# Nanobody substitutions at the surface of an archaeal CDC48-type domain

The surface this nanobody covers is assembled from separate stretches of the target: the extended N-terminal segment, a short loop, the side of some β-strands and a helix bearing both acidic and basic side chains. The target is a CDC48 N-terminal subdomain-containing protein from Thermoprotei.

Target sequence: MYVVSEKAAEEGKKRDIKALVAVIPPATQLRKREGPKVKERRIRVRLKPDIKEGELHISPSLAQELSIKEVAELSVPGKKKMRFKAVLDDKVPVNEVWVSEEVMKERGVADNTLATVRGA

Starting nanobody (VHH, 117 residues): EVQLVESGGGLVQPGGSLRLSCAASGGTFSLREAGWFRQAPGKEREFVAAINSYFDETAYADSVKGRFTISADNSKNTAYLQMNSLKPEDTAVYYCAKLLFGEVSDWGQGTLVTVSS

Folding the sequences together gives this model.
Amino acid sequence: MYVVSEKAAEEGKKRDIKALVAVIPPATQLRKREGPKVKERRIRVRLKPDIKEGELHISPSLAQELSIKEVAELSVPGKKKMRFKAVLDDKVPVNEVWVSEEVMKERGVADNTLATVRGA
Amino acid sequence: EVQLVESGGGLVQPGGSLRLSCAASGGTFSLREAGWFRQAPGKEREFVAAINSYFDETAYADSVKGRFTISADNSKNTAYLQMNSLKPEDTAVYYCAKLLFGEVSDWGQGTLVTVSS
């Protein structure tokens, strides 16, 4: 299930997108997408400089409401879904999730962007 | 700015083993999600292996499953590729890559592995 792509990252003024890699097997593309039992919520994404890449901080109450235990998926309009390790954090307002500023700016996600969060 | 430095390449006989290392310098990001790719002469770069230590997940190209093992030492911010039972068709320049959400964010310079009698 871990999908990897060879898309080159954007750095300063250099970008190289020529290298392509074989995509994860399409058994993958044959998504036996599970039914729509996963709860989701529209929330504001806040960018914080002290959040580790790969982590998404979420209030315990929202995590409980959405049945998020270990993994959260974030869907930002126009971007590929992003999978994070969920971290329960009492400082996070219930209508927000907090993520790494550096990583999200690289991905073109602005602070306070409206997105959808769900458990995975 | 991130720099990825591969080491451990070289000449090895068929059936032999080699361990590649990839260290991140510059200190500002993690190799908890990292991958290895390779490019043989005249061919396109192809995926070899990837690891995501946040979720204890790995992925391998079919051509290397059972022979190659990717791992990471997060305390040293280093990723490794253990290559066993090497074949001449494994000859290539091997590239380390830092991954973010399954996509390459940074490339190393490459290290040559030659499998030949």

Every structure and effect described here comes from prediction, and none has been measured. Numbering runs sequentially along each chain, without an antibody scheme. Each substitution is made in the binder and compared with the best design so far, initially the starting nanobody, which the prediction cannot place on the target with confidence.

## 1. Ser105→Ala

Under Ser105→Ala, in CDR3, the predicted interface becomes neither stronger nor weaker. Removing the hydroxyl leaves the binder's placement as uncertain as before, so there are no reliable contacts to compare. Serine stays.

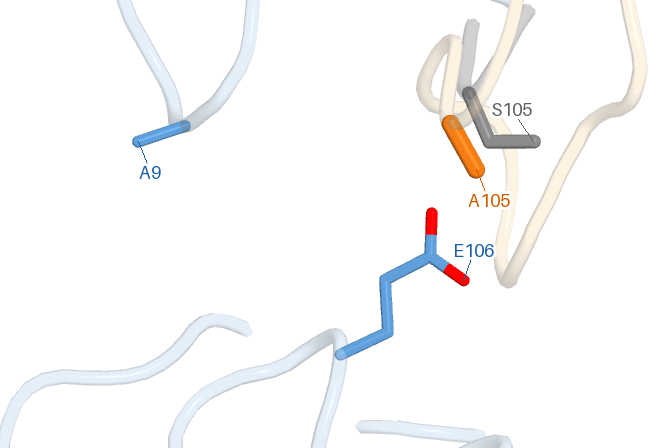
Ser105→Ala near target Ala9 and Glu106, with the old side chain gray, the new one orange and target residues blue. Each close-up shows one of several predicted models, with close polar atoms joined by dashes; a bond that most other predictions lack is treated as absent in the text.

## 2. Phe101→Val

Here the change is Phe101→Val, also in CDR3, and it appears to impair predicted binding. Neither version docks convincingly, so contacts cannot explain the drop, although valine offers much less hydrophobic surface than the ring. Phe101 is retained.

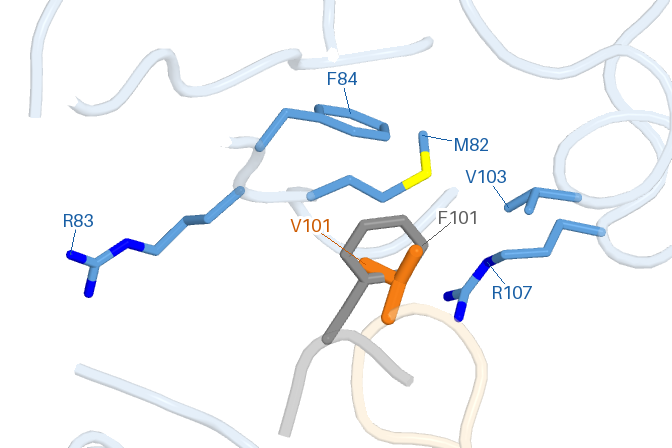
Phe101→Val with target Met82, Arg83, Phe84, Val103 and Arg107.

## 3. Phe29→Leu

With Phe29→Leu in CDR1, predicted binding rises sharply. The complex now has a well-defined arrangement, in which Leu29 rests against Glu102 of the target helix. A smaller, branched side chain may fit beside that helix more easily than a rigid ring. This becomes the best design so far.

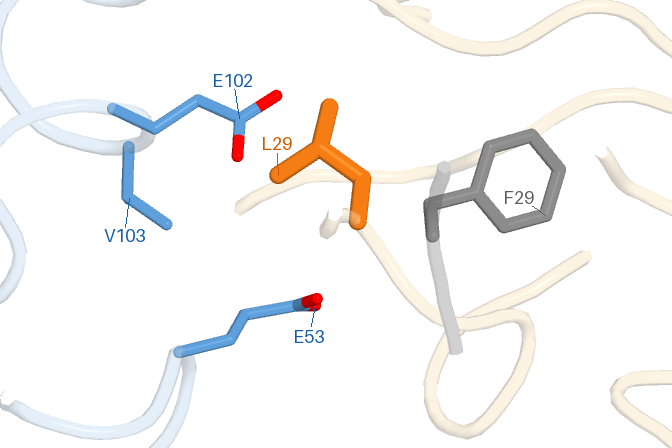
Phe29→Leu with target Glu53, Glu102 and Val103.

## 4. Tyr54→Phe

Upon Tyr54→Phe in CDR2, the complex is predicted to form more readily. Both rings lie against the target loop at Glu53 and Gly54. Phenylalanine gives up the tyrosine's hydrogen bond to the Gly54 backbone, while the binder's Leu29 gains contact with Glu53. That bond is evidently dispensable, and the ring may settle better without it. Phe54 is carried forward.

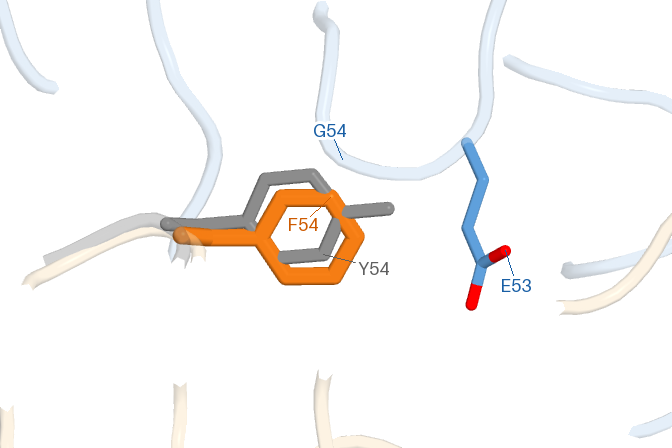
Tyr54→Phe with target Glu53 and Gly54.

## 5. Leu29→Phe

The Leu29→Phe variant, which restores the original CDR1 residue, is predicted to be the weaker binder. Leucine touches target Glu53, Glu102 and Val103; phenylalanine keeps the last two but exchanges Glu53 for Glu106. The ring thus sits along the helix and no longer bridges to the loop, which may be the cost. Leu29 stays.

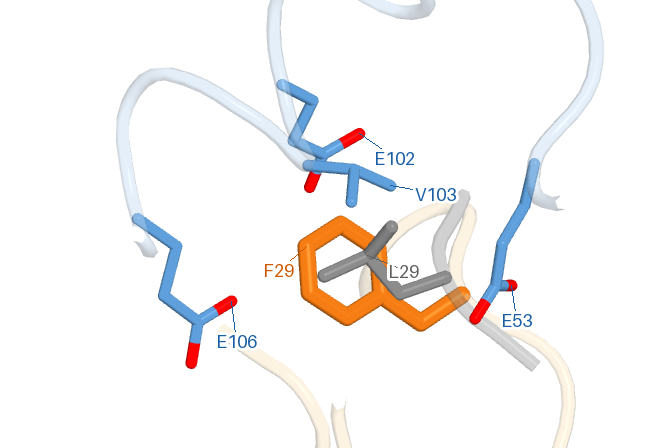
Leu29→Phe with target Glu53, Glu102, Val103 and Glu106.

## 6. Phe55→Tyr

Phe55→Tyr in CDR2 yields a binder expected to grip the target far less firmly. Phe55 lies across the strand residues Val71, Arg83, Phe84 and Lys85 of the target, and with tyrosine the binder can no longer be placed reliably. The added hydroxyl probably finds too little room, or no polar partner, on this patch. Phenylalanine is kept.

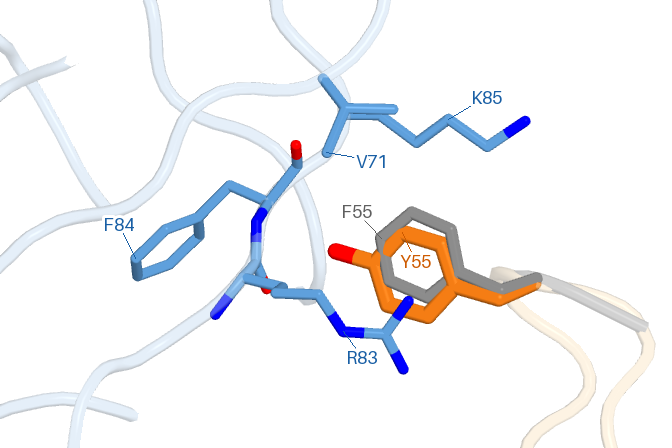
Phe55→Tyr, with the variant laid onto the earlier design's pose beside target Val71, Arg83, Phe84 and Lys85.

## 7. Leu29→Pro

Under Leu29→Pro, the modelled interface becomes weaker. Proline keeps none of leucine's contacts consistently, and the binder shifts. Its Ser30 backbone hydrogen bond and Lys98 salt bridge to target Glu53 disappear, as does the backbone bond from its Val104 to target Ser5. Proline's short reach and constrained backbone may both disturb CDR1, and it is dropped.

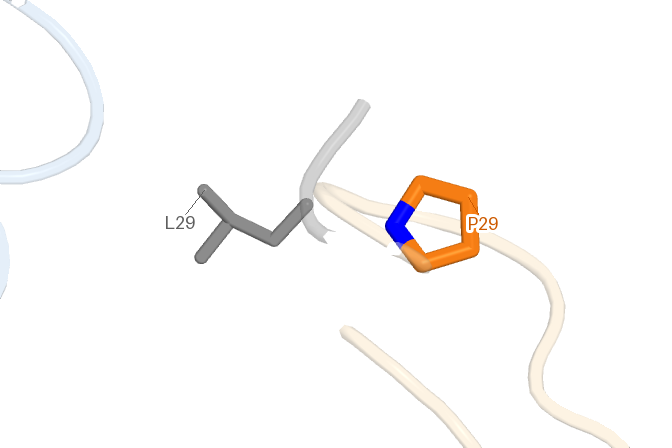
Leu29→Pro, with the old binder laid onto the new pose and no target residue close enough to draw.

## 8. Arg32→Lys

The next substitution, Arg32→Lys in CDR1, appears to enhance predicted binding. Neither side chain makes lasting contact with the target, and the positive charge is conserved, so the contacts do not explain the gain. Lys32 joins Leu29 and Phe54 in the best design so far.

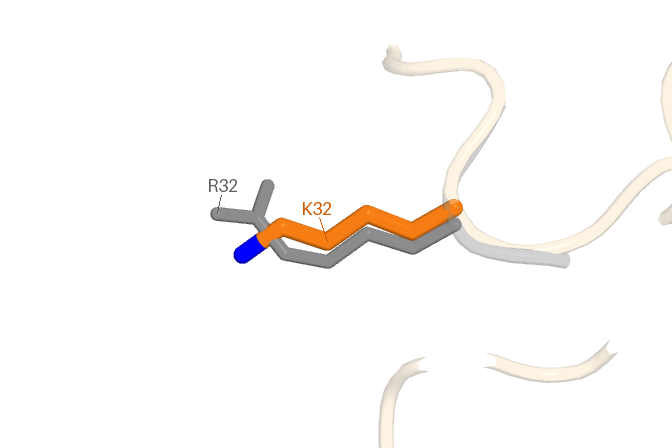
Arg32→Lys, with no target residue close enough to draw.

## 9. Ile51→Leu

With Ile51→Leu in CDR2, predicted binding is essentially flat. The backbone hydrogen bond from position 51 to target Tyr2 is lost, along with the binder's Glu57 contact with Tyr2 and its Arg45 salt bridge to target Glu6. These interactions seem to count for little here, but with nothing gained, Ile51 remains.

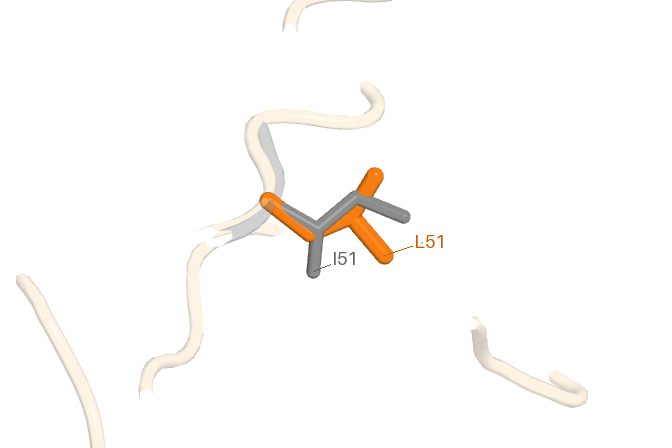
Ile51→Leu, with the old binder laid onto the new pose and no target residue close enough to draw.

## 10. Asn52→His

Upon Asn52→His in CDR2, the modelled complex forms much less readily. Histidine still lies against target Tyr2, as asparagine does, but the binder loses the Phe54 backbone hydrogen bond to Lys85 and the Arg45 salt bridge to Glu6. The bulkier ring may push the neighbouring CDR2 backbone out of position. Asn52 is kept.

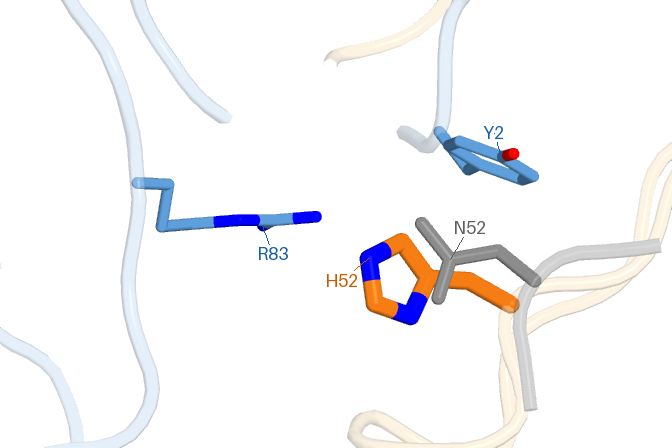
Asn52→His with target Tyr2 and Arg83.

## 11. Ser105→Ala

The Ser105→Ala variant, now built on Leu29, Lys32 and Phe54, is predicted to be the stronger binder. Serine only grazes target Glu106, whereas alanine sits against it, and the binder's Leu100 gains contact with Val103. This apparently outweighs three losses: binder Leu29 with Val103, Arg45 with Glu6, and Glu103 with Lys80.

The same substitution made no difference in trial 1, perhaps because a small packing gain matters only once the binder is well seated. Ala105 is carried forward.

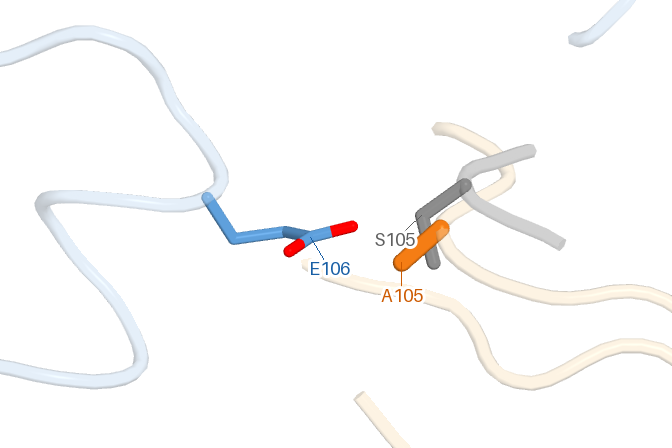
Ser105→Ala with target Glu106.

## 12. Asn52→Met

Asn52→Met yields a binder whose predicted hold is far looser. Methionine leaves target Tyr2 and only brushes Arg83. Although the binder's Phe101 gains Met104, its Phe55 loses Lys85, Glu57 loses Tyr2 and Leu99 loses Val4. As with histidine, a larger side chain seems to unsettle the surrounding interface, so asparagine stays.

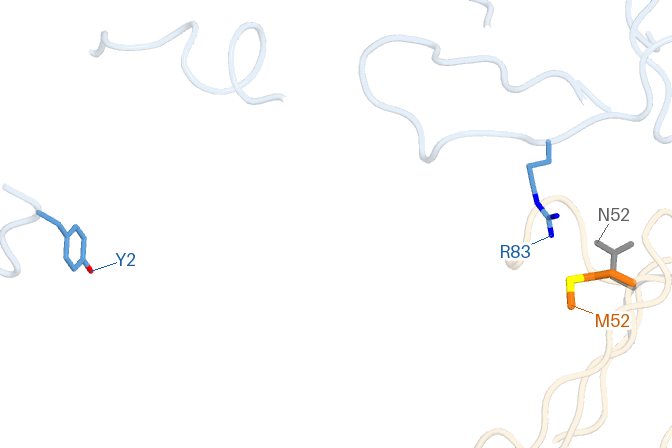
Asn52→Met with target Tyr2 and Arg83.

## 13. Phe55→Glu

Under Phe55→Glu, the predicted interface becomes much weaker. The ring's contacts with target Val71, Arg83, Phe84 and Lys85 give way to an uncertain placement of the whole binder. Two basic residues might seem to invite an acid, but together with the tyrosine result this suggests a patch that needs a wholly nonpolar partner. Phe55 remains.

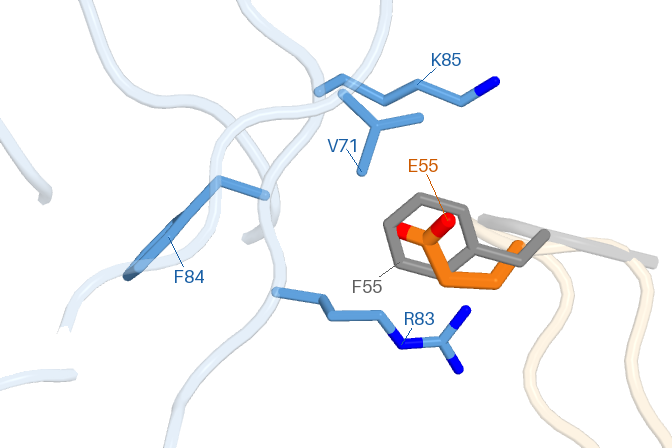
Phe55→Glu, with the variant laid onto the earlier design's pose beside target Val71, Arg83, Phe84 and Lys85.

## 14. Glu57→Tyr

In this model the change is Glu57→Tyr in CDR2, and it appears to impair binding. Both residues touch target Tyr2, but only glutamate can form the salt bridge with Arg83. The binder shifts, and its Val104 loses the backbone bond to target Ser5. The charge pair probably helps hold the orientation, and Glu57 is retained.

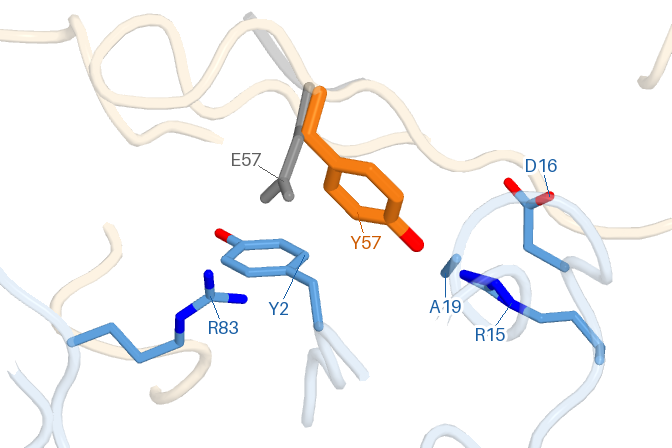
Glu57→Tyr with target Tyr2, Arg15, Asp16, Ala19 and Arg83.

## 15. Asn52→Glu

With Asn52→Glu, predicted binding falls steeply. Glutamate gives up target Tyr2 without finding another steady partner, and the binder moves. Its backbone bonds from Phe54 to Lys85 and Val104 to Ser5 break, and Leu99 leaves Val4. Aromatic, hydrophobic and acidic replacements all exceed asparagine in size, which points to limited space. Asn52 stays.

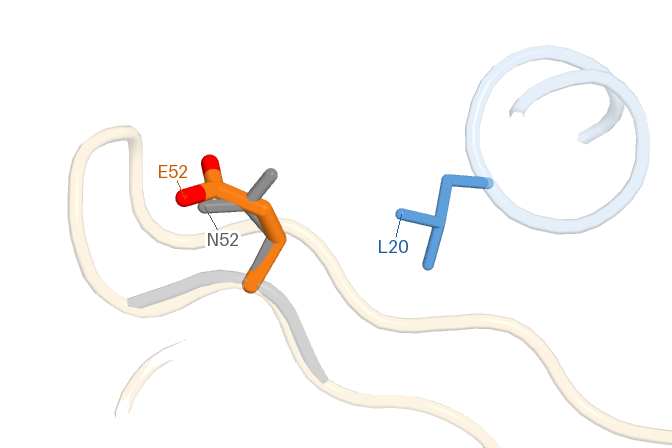
Asn52→Glu, with the old binder laid onto the new pose and target Leu20 drawn.

## 16. Leu29→Lys

Upon Leu29→Lys, the complex is expected to form far less readily. Leucine rests on target Glu102, but lysine makes no lasting contact despite the nearby acids. Binder Thr28 and Phe101 gain contact with Glu102 and Met104, respectively, while Glu1 and Ser30 lose backbone hydrogen bonds to Glu102 and Glu53, and Ala105 leaves Glu106. Nonpolar fit seems to matter more here than opposite charge, and Leu29 is kept.

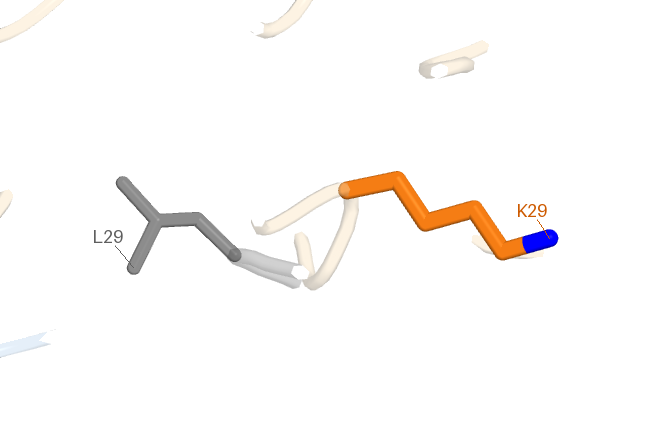
Leu29→Lys, with the old binder laid onto the new pose and no target residue close enough to draw.

## 17. Phe54→Pro

The Phe54→Pro variant is predicted to be a much weaker binder. Phe54 covers target Glu53 and Gly54 and makes a backbone hydrogen bond to Lys85; with proline, no dependable arrangement emerges. Proline removes both the aromatic ring and the backbone NH and may reshape the loop, effects this trial cannot separate. Phe54 remains.

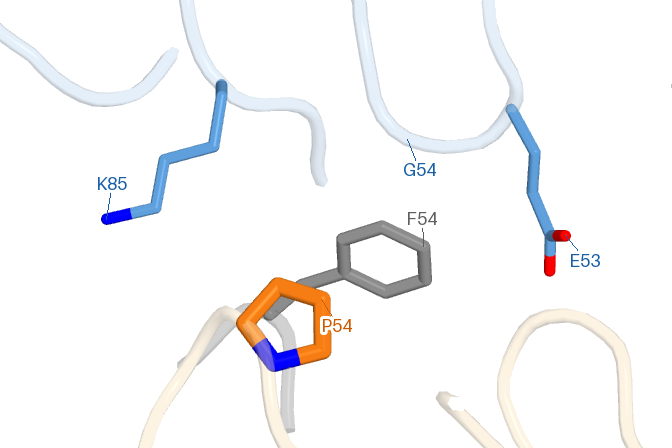
Phe54→Pro, with the variant laid onto the earlier design's pose beside target Glu53, Gly54 and Lys85.

## 18. Leu100→Glu

Leu100→Glu in CDR3 yields a binder predicted to grip far less firmly. Leucine nestles against Val103, Glu106 and Arg107 on the target helix; glutamate replaces that packing with a negative charge close to Glu106. Binder Phe101 gains Met104, but Ala105 leaves Glu106 and Glu1 loses its bond to Glu102. Repulsion and lost hydrophobic contact probably both contribute. Leu100 is kept.

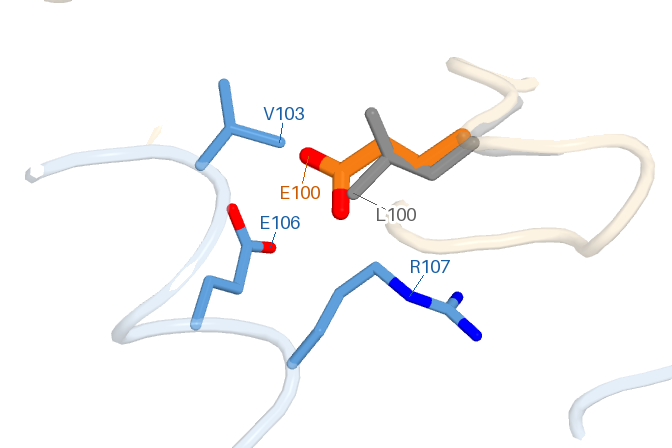
Leu100→Glu, with the old binder laid onto the new pose beside target Val103, Glu106 and Arg107.

## What the target wants from a binder

The best design overall comes from trial 11 and carries Phe29→Leu, Arg32→Lys, Tyr54→Phe and Ser105→Ala. It has a confidently modelled interface and is predicted to bind far better than the starting nanobody.

Final sequence: EVQLVESGGGLVQPGGSLRLSCAASGGTLSLKEAGWFRQAPGKEREFVAAINSFFDETAYADSVKGRFTISADNSKNTAYLQMNSLKPEDTAVYYCAKLLFGEVADWGQGTLVTVSS

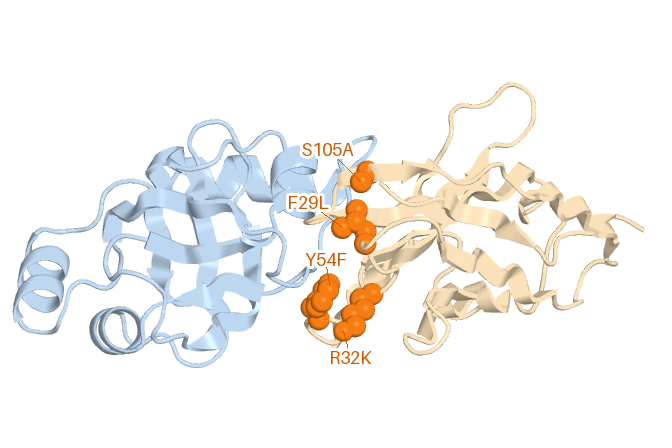
The final complex, with the target pale blue, the binder pale orange and side chains that differ from the start as orange spheres.

The predictions favor nonpolar binder side chains over much of this surface, even beside charged target residues, whose carbon stems can serve for packing. The target helix takes Leu29, Leu100 and the small Ala105. The target's Glu53–Gly54 loop suits Phe54, and its strands suit Phe55. Binder Phe101 spans strand and helix, touching Met82, Phe84, Val103 and Arg107.

Polar interactions appear to set the orientation. The modelled complex has salt bridges from binder Glu57, Lys98 and Glu103 to target Arg83, Glu53 and Arg107, respectively, though only Glu57 was varied. Binder Gly102 and Val104 bond backbone to backbone with target Ser5. Beside target Tyr2, the predictions favor the compact Asn52, and at binder position 32 they prefer lysine to arginine for no visible reason.

They disfavor larger residues at binder position 52, hydroxyls on the rings at 54 and 55, proline at 29 or 54, an aromatic ring at 29, and loss of the acid at 57. They also strongly disfavor the charges tried at 29, 55 and 100, even with an opposite charge nearby on the target.